# Tuning a minibinder against a DUF433 protein

Our target was a DUF433 domain-containing protein from Acidobacteriota, possibly a single domain of it. The site spanned helices and neighbouring loops, mixing aromatic and aliphatic side chains with several basic ones.

The target sequence: MAQRKPSIKTKRGNPSTHEMVREIYEGKVYEYYPLGEYVVAARGVCGGRPTPKYTRMDARWVIGYLKLGRTAEDLAAAHGVPVEAIHEVVKLQSAYDYEKSYV

We began with this 83-residue minibinder: QQSAEEILKSLFENMVDMMMDEIPPSMEDILDEMKKAFEGGDFEKLLPLVEKLIKKLSGEKDKFFKDMLKDFKFELRKFMKKQ

Predicted structure:
């Protein structure tokens, strides 16, 4: 199980320095880099751009709807995700480029 | 600084790109009509098309695109009221 070594202790939040996590989710392989507790970059999802885990919610459009005035609570309820995931998309804007693929 | 219209355009284009690869072929004509209405700035025509697509998608087990269109519809209606 020594696929990839963490090489840099100070690059927290940089997916190029994290091991890819592999799960079976709903009977299918789900591979992703964790970007936070709720937000990931998943292989085959949104071109590898950041999303809340287990969703196809592109972080870019999450930010867009919030900028238009949707509350995090309303958006989370509309899509069946924890509101914490929406808050984390906001928080991680400073750490990640949401136009970029991380997988 | 991005205007509300620019944000709405970006959201629409992202949504269409996602749908073009995954929606049932029977719904492609409505999506094409939506693109034409949006490109022409005809939001009064666009809104009924969005509603029609939501209705067709309500019969699908995968609710992702339906929920995404509902978000867009809400913001489109809000944008139209400010005009």
């Amino acid at each position: 199980m020594a696929q990839r070594k963490p090489s840099i202790k100070t690059k927290r939040g940089n997916p190029s320095t994290h091991e890819m996590v592999r799960e079976i989710y709903e009977g299918k392989v789900y591979e992703y880099y964790p970007l936070g507790e709720y937000v990931v970059a998943a292989r085959g999802v949104c071109g590898g751009r950041p999303t809340p885990k287990y969703t196809r919610m592109d972080a870019r459009w999450v930010i867009g709807y919030l900028k238009l005035g949707r509350t995090a609570e309303d958006l989370a309820a509309a899509h069946g995700v924890p509101v914490e995931a929406i808050h984390e998309v906001v928080k991680l804007q400073s750490a990640y480029d949401y136009e970029k693929s991380y997988v | 600084q991005q205007s509300a219209e620019e944000i709405l355009k970006s959201l629409f284009e992202n949504m269409v790109d996602m749908m073009m690869d995954e929606i049932p072929p029977s719904m492609e004509d409505i999506l094409d009509e939506m693109k034409k209405a949006f490109e022409g700035g005809d939001f009064e025509k666009l809104l009924p098309l969005v509603e029609k697509l939501i209705k067709k998608l309500s019969g699908e087990k995968d609710k992702f695109f339906k929920d995404m269109l509902k978000d867009f519809k809400f913001e489109l209606r809000k944008f139209m009221k400010k005009q």

Every structure, and every verdict on binding, was computed rather than measured.

At the start, binder helices 1 and 4 lay against target Trp61, Gly64, Tyr65 and Leu68, while acidic side chains paired with target Arg56 and Arg70. A script chose the binder's substitutions, and each variant was built on, and compared with, the best design so far.

## Variant 1

With p.Glu22Tyr/p.Lys78Ser, predicted affinity decreased. On helix 1, tyrosine still touched target Arg56 but could not keep glutamate's salt bridge, and binder Asp62 lost its bridge there too. On helix 4, serine gave up lysine's hydrogen bond to the backbone of target Leu68. Either substitution could have been responsible.

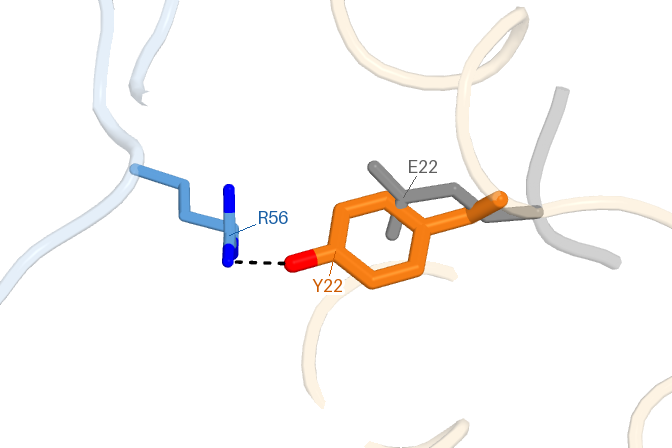
Here is p.Glu22Tyr beside target Arg56, with the old side chain gray, the new one orange and the target blue. These views use one predicted model apiece and draw its polar contacts as dashes; only those that persist from model to model count as bonds in the text.

## Variant 2

The modelled interface deteriorated sharply with p.Leu11Phe/p.Asp62Asn/p.Phe64Tyr. Binder Leu11 had rested against target Trp61, Gly64 and Tyr65, while loop residue Asp62 and Phe64 of helix 4 had engaged target Arg56. No reliable arrangement emerged, so we could only suspect added bulk or lost charge.

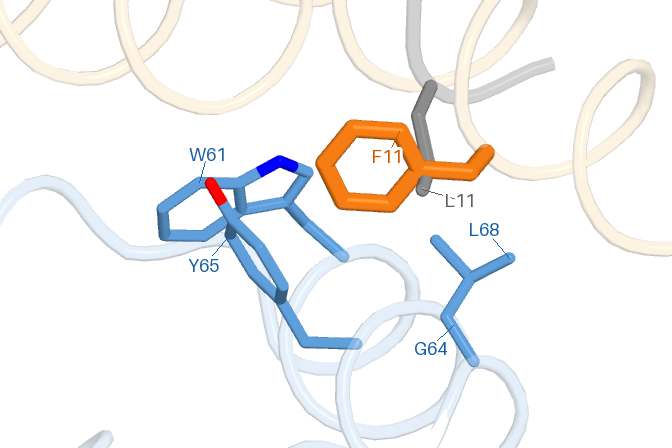
The p.Leu11Phe substitution with target Trp61, Gly64, Tyr65 and Leu68.

## Variant 3

Next, p.Phe38Met/p.Phe74Glu/p.Lys78Glu left predicted affinity about level. Position 38, in helix 2, stayed out of contact, and the glutamates on helix 4 let go of target Arg70 and Leu68. New contacts elsewhere, including a salt bridge from binder Asp17 to target Arg60, may have compensated. The starting design remained our reference.

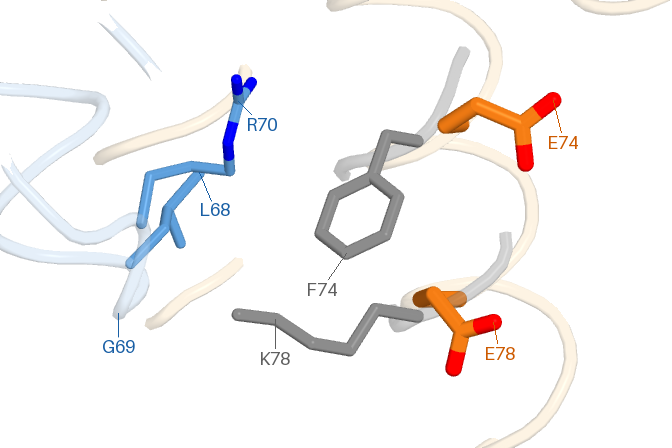
The p.Phe74Glu/p.Lys78Glu pair with target Leu68, Gly69 and Arg70.

## Variant 4

Predicted affinity increased with p.Asp67Asn/p.Asp71Ser/p.Lys78Arg, all in helix 4, and this became the best design so far. Ser71 kept aspartate's contact with target Tyr65 and hydrogen bond to His79, but lost the salt bridge to Arg70. Binder Arg78 lost lysine's hydrogen bond, and position 67 still only grazed the target. Perhaps a small, neutral residue at 71 was cheaper to bury, but the contacts did not explain the gain.

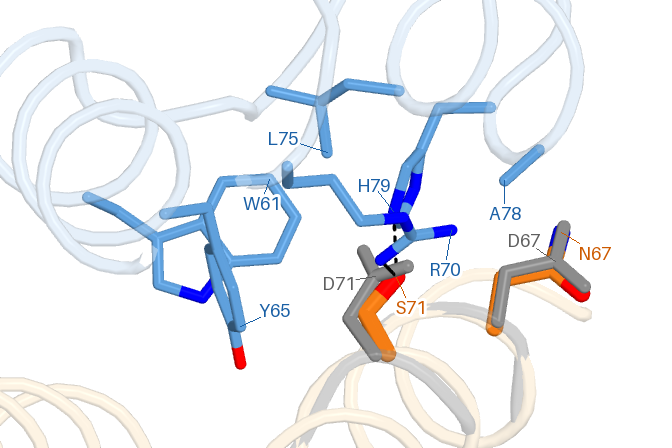
The p.Asp67Asn/p.Asp71Ser pair with target Tyr65, Arg70, Ala78 and His79.

## Variant 5

With p.Phe65Asn/p.Ser71Ala/p.Glu75Ser, again in helix 4, the modelled interface deteriorated. Alanine had no hydroxyl to bond with target His79, and the shorter Ser75 reached target Tyr65 but no longer Leu68 or Arg70. Binder position 65 made no lasting contact either way, though it might have mattered to the fold.

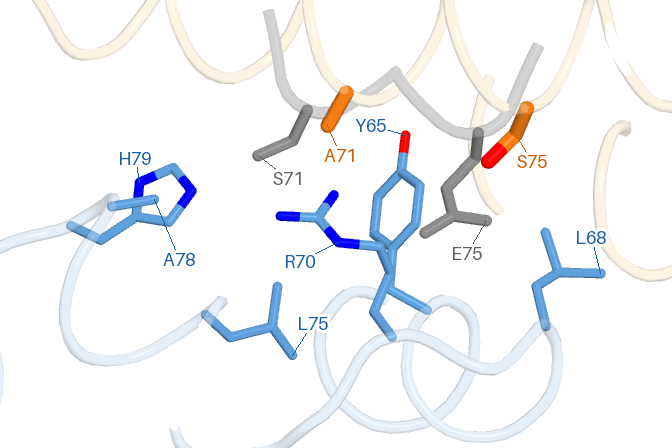
The p.Ser71Ala/p.Glu75Ser pair with target Tyr65, Leu68, Arg70 and His79.

## Variant 6

Predicted affinity decreased steeply with p.Asp62Glu/p.Ser71Asp. The longer acid in the binder's loop lost the salt bridge to target Arg56. Asp71 recovered its bridge to target Arg70, but binder Phe74 lost contact with that arginine. Regaining one charge pair apparently could not offset the other changes.

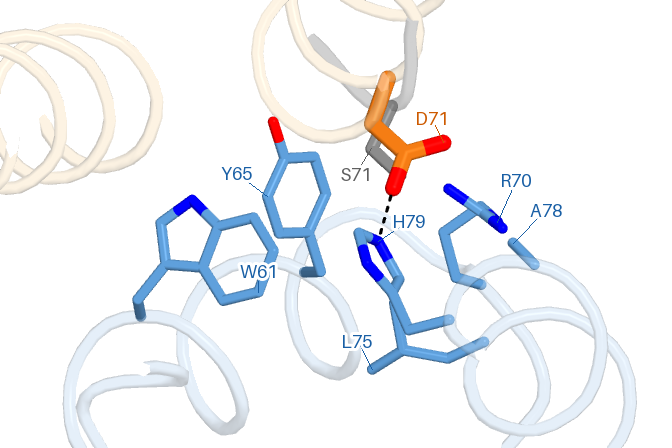
The p.Ser71Asp substitution with target Tyr65, Arg70 and His79.

## Variant 7

On its own, p.Asn14Ile improved the modelled interface and was carried forward. Asparagine, on helix 1, had merely brushed target Arg60, whereas isoleucine settled against target Asp58, Arg60 and Trp61. Its branched hydrocarbon probably suited the tryptophan ring and the arginine's aliphatic stem. Binder Gln2 also gained a hydrogen bond to target Lys67.

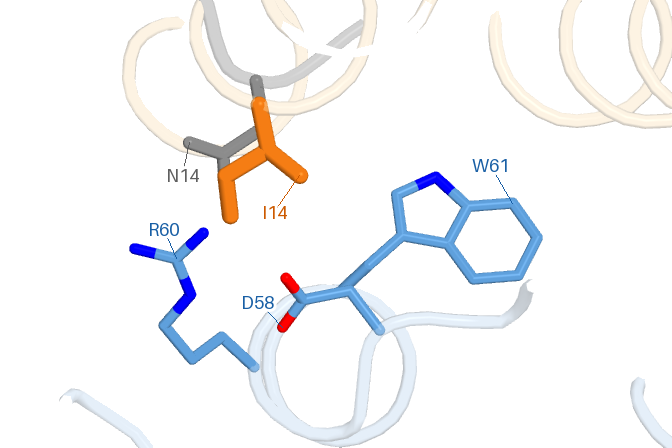
The p.Asn14Ile substitution with target Asp58, Arg60 and Trp61.

## Variant 8

Predicted affinity held steady with p.Glu22Ser, which was not kept. Serine lost the salt bridge to target Arg56, suggesting that this pair contributed little, perhaps because binder Asp62 engaged the same arginine.

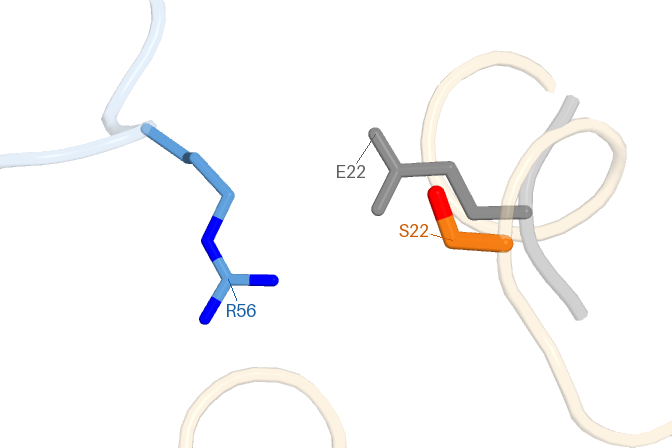
The p.Glu22Ser substitution beside target Arg56.

## Variant 9

With p.Met68Trp/p.Ser71His, both in helix 4, the modelled interface deteriorated badly. Tryptophan added target Tyr65 to methionine's contact with Trp61. Histidine reached target Arg70 and Leu75, exchanging serine's hydrogen bond to His79 for one to Arg70. So extra contacts were no guarantee, and two larger rings may have crowded this face.

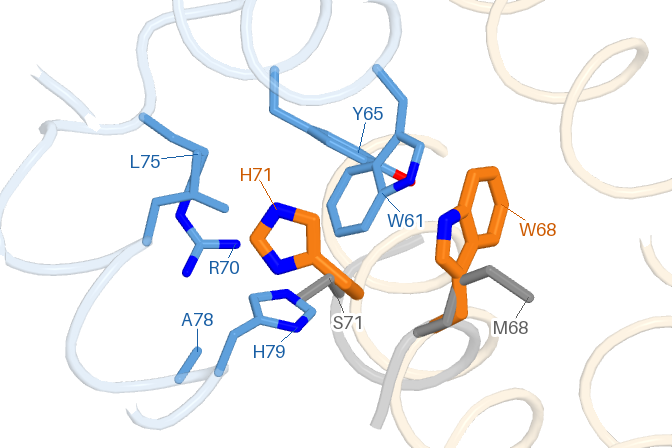
The p.Met68Trp/p.Ser71His pair with target Trp61, Tyr65, Arg70, Leu75 and His79.

## Variant 10

Predicted affinity increased with p.Gln2Glu/p.Leu11Asn, and both were carried forward. Near the binder's N terminus, glutamate turned a hydrogen bond with target Lys67 into a salt bridge. On helix 1, asparagine kept leucine's contacts with target Trp61, Gly64 and Tyr65, and its amide added a hydrogen bond to the Trp61 backbone. Either could have supplied the gain.

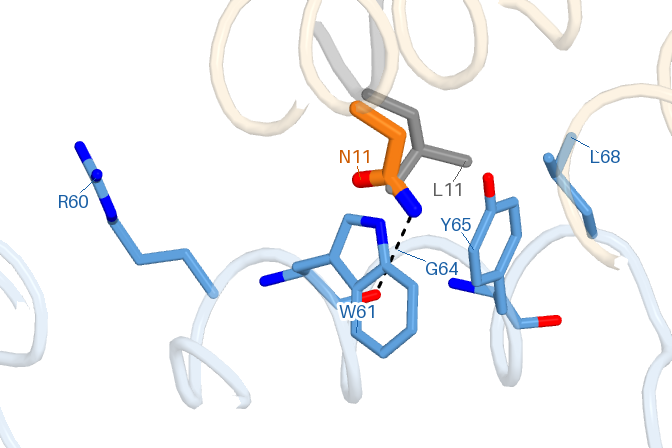
The p.Leu11Asn substitution with target Trp61, Gly64 and Tyr65.

## Variant 11

On its own, p.Ile7Lys greatly decreased predicted affinity. Isoleucine, on helix 1, had covered target Gly64, Lys67 and Leu68. Lysine missed the glycine, and binder Asn11 lost its packing against target Trp61. Placing a positive charge beside target Lys67 probably added to the cost.

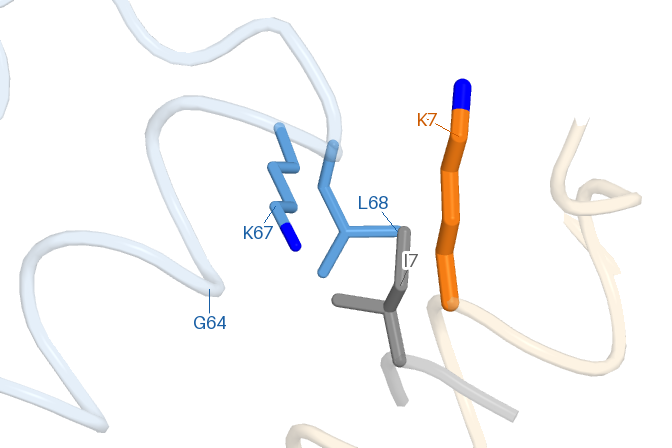
The p.Ile7Lys substitution with target Gly64, Lys67 and Leu68.

## Variant 12

The modelled interface fared about the same with p.Met68Ile, which was set aside. Isoleucine kept methionine's contact with target Trp61 and also reached His79, so a similarly sized hydrophobic residue seemed acceptable here.

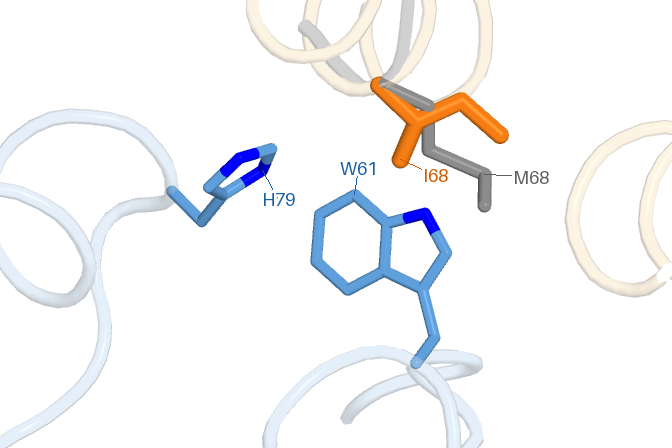
The p.Met68Ile substitution with target Trp61 and His79.

## Variant 13

Along helix 4, p.Phe64Met/p.Met68Leu/p.Glu75Asn made the modelled interface deteriorate markedly. Position 64 stayed on target Arg56 but traded Met57 for Thr55, and binder Leu68 added target His79 to Trp61. Asn75 fell short of target Arg70, while binder Asp62 lost its bridge to target Arg56. Those losses at the arginines were plausible causes, though neither was isolated.

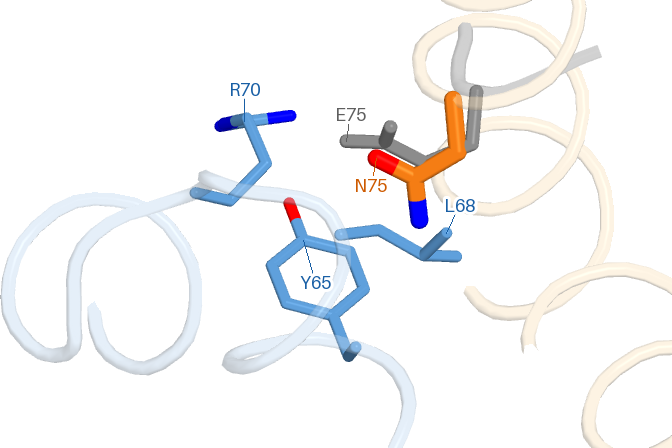
The p.Glu75Asn substitution with target Tyr65, Leu68 and Arg70.

## Variant 14

With p.Ile7Trp/p.Phe72Asn, predicted affinity decreased sharply. Tryptophan hydrogen-bonded to the backbone of target Gly64, and Asn72, on helix 4, added bonds to target Trp61 and Tyr65. But the binder shifted, possibly to accommodate tryptophan's bulk, losing its Asn11 hydrogen bond and its Asp62 salt bridge.

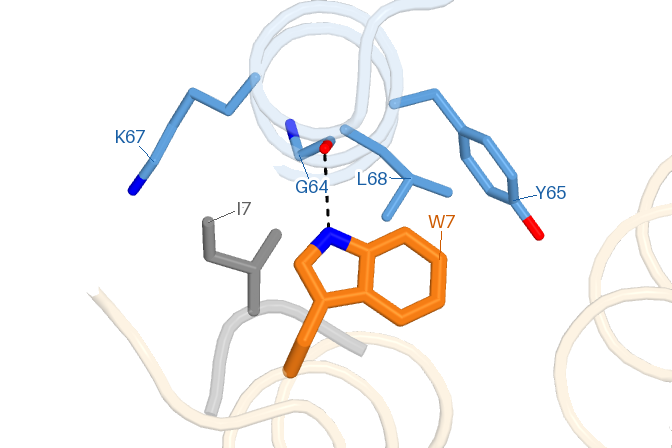
The p.Ile7Trp substitution with target Gly64, Tyr65, Lys67 and Leu68.

## Variant 15

On helix 1, p.Ile7Lys/p.Glu13Lys brought a large decrease in predicted affinity. Lys7 bonded to the backbone of target Lys67 but again left Gly64, while binder position 13 stayed out of contact. The binder's Asn11 hydrogen bond and Asp62 bridge also disappeared. Given variant 11, Lys7 was the likelier cause.

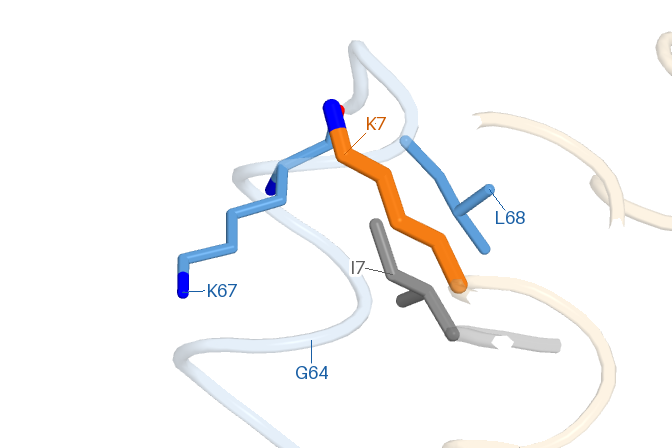
The p.Ile7Lys substitution beside target Gly64, Lys67 and Leu68.

## Variant 16

Predicted affinity was essentially unchanged by p.Met20Glu/p.Glu22Ser, and neither was kept. Position 20, in helix 1, had no stable target partner before or after, and the bridge from Glu22 to target Arg56 again looked dispensable.

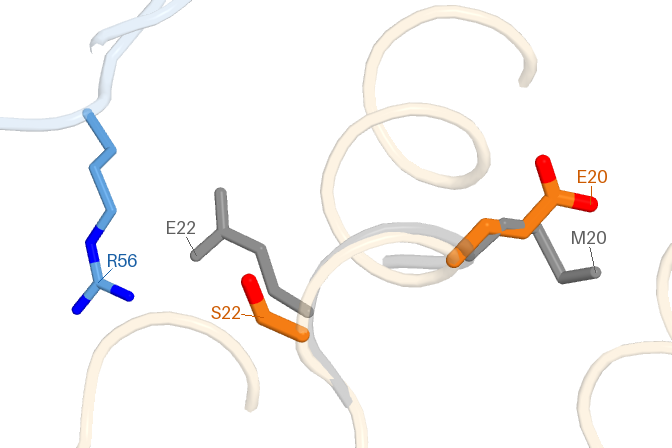
The p.Met20Glu/p.Glu22Ser pair with target Arg56.

## Variant 17

With p.Glu22Ser/p.Glu75Val, the modelled interface deteriorated. Serine's loss of the bridge to target Arg56 had been tolerated before, which pointed to valine. It touched target Tyr65, Leu68 and Arg70 just as glutamate had, so the missing ingredient may have been negative charge near that last arginine.

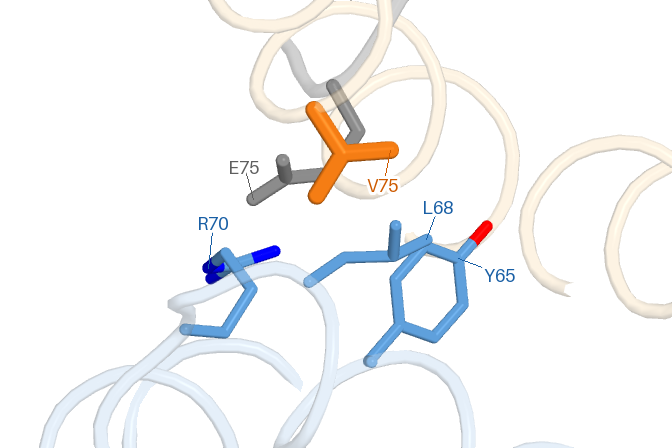
The p.Glu75Val substitution with target Tyr65, Leu68 and Arg70.

## Variant 18

Predicted affinity decreased greatly with p.Asn11Tyr. Tyrosine hydrogen-bonded to target Trp61, though no longer to its backbone, and reached Leu68. Meanwhile binder Ile7, Ile14 and Ser71 lost contact with target Gly64, Asp58 and Tyr65, respectively. The large ring probably pried its neighbours away.

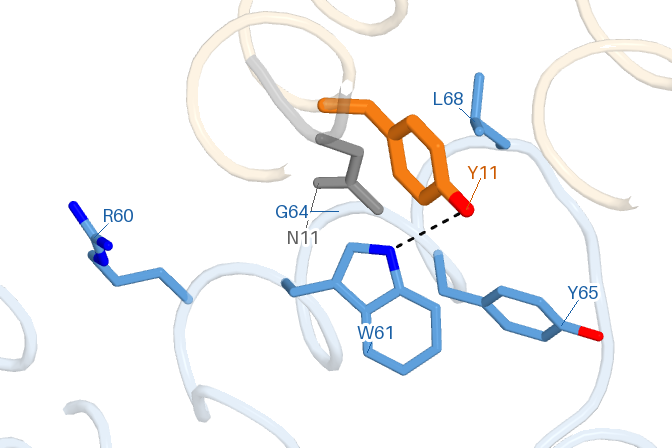
The p.Asn11Tyr substitution with target Trp61, Gly64, Tyr65 and Leu68.

## Variant 19

With p.Asn11Leu/p.Glu22Ser/p.Met68Ile, predicted affinity stayed about level, and the variant was not adopted. Ser22 and Ile68 behaved as before. Leucine kept asparagine's packing without its hydrogen bond to target Trp61, suggesting that fit at position 11 mattered more than that bond.

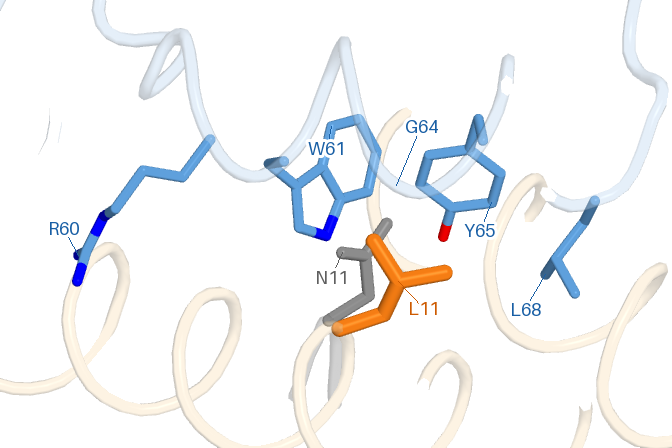
The p.Asn11Leu substitution with target Trp61, Gly64 and Tyr65.

## What the predictions favored

The best design overall was variant 10, carrying p.Gln2Glu/p.Leu11Asn/p.Asn14Ile/p.Asp67Asn/p.Asp71Ser/p.Lys78Arg. Its interface was modelled with confidence and was far better than the starting one.

Its sequence: QESAEEILKSNFEIMVDMMMDEIPPSMEDILDEMKKAFEGGDFEKLLPLVEKLIKKLSGEKDKFFKNMLKSFKFELRRFMKKQ

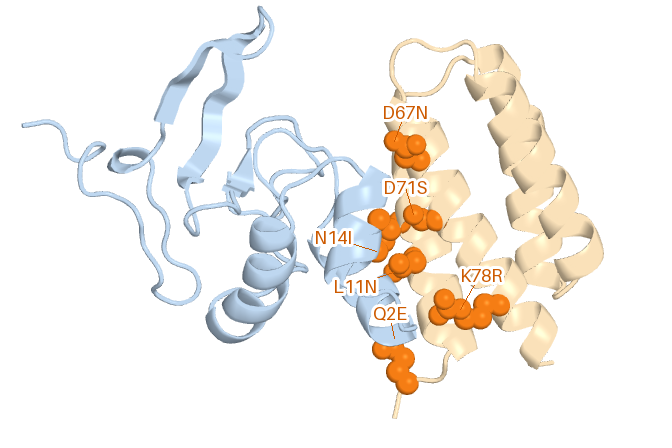
The final complex, with the target pale blue, the binder pale orange and side chains that differ from the start as orange spheres.

So what did this target want? On binder helix 1, the predictions favored isoleucine at 7 over target Gly64 and Leu68, a medium-sized asparagine or leucine at 11, and isoleucine at 14 against target Trp61, the only gain traced to a single substitution. On helix 4, they favored methionine or isoleucine at 68 and a small hydrogen-bonding serine at 71, facing target His79. Binder Phe64, Phe72 and Phe74 also lined the interface, but were never tested alone.

Around that core, the best model placed binder acids near target bases: Glu2 by Lys67, Asp62 by Arg56 and Glu75 by Arg70. The binder's Glu22 bridge was expendable, whereas every variant that lost the Asp62 bridge fared worse, always alongside other changes.

The predictions argued against lysine at 7, an aromatic ring at 11 and, less directly, bulky rings at 7, 68 or 71 or removing the acid at 75. They favored side chains that fitted without displacing their neighbours.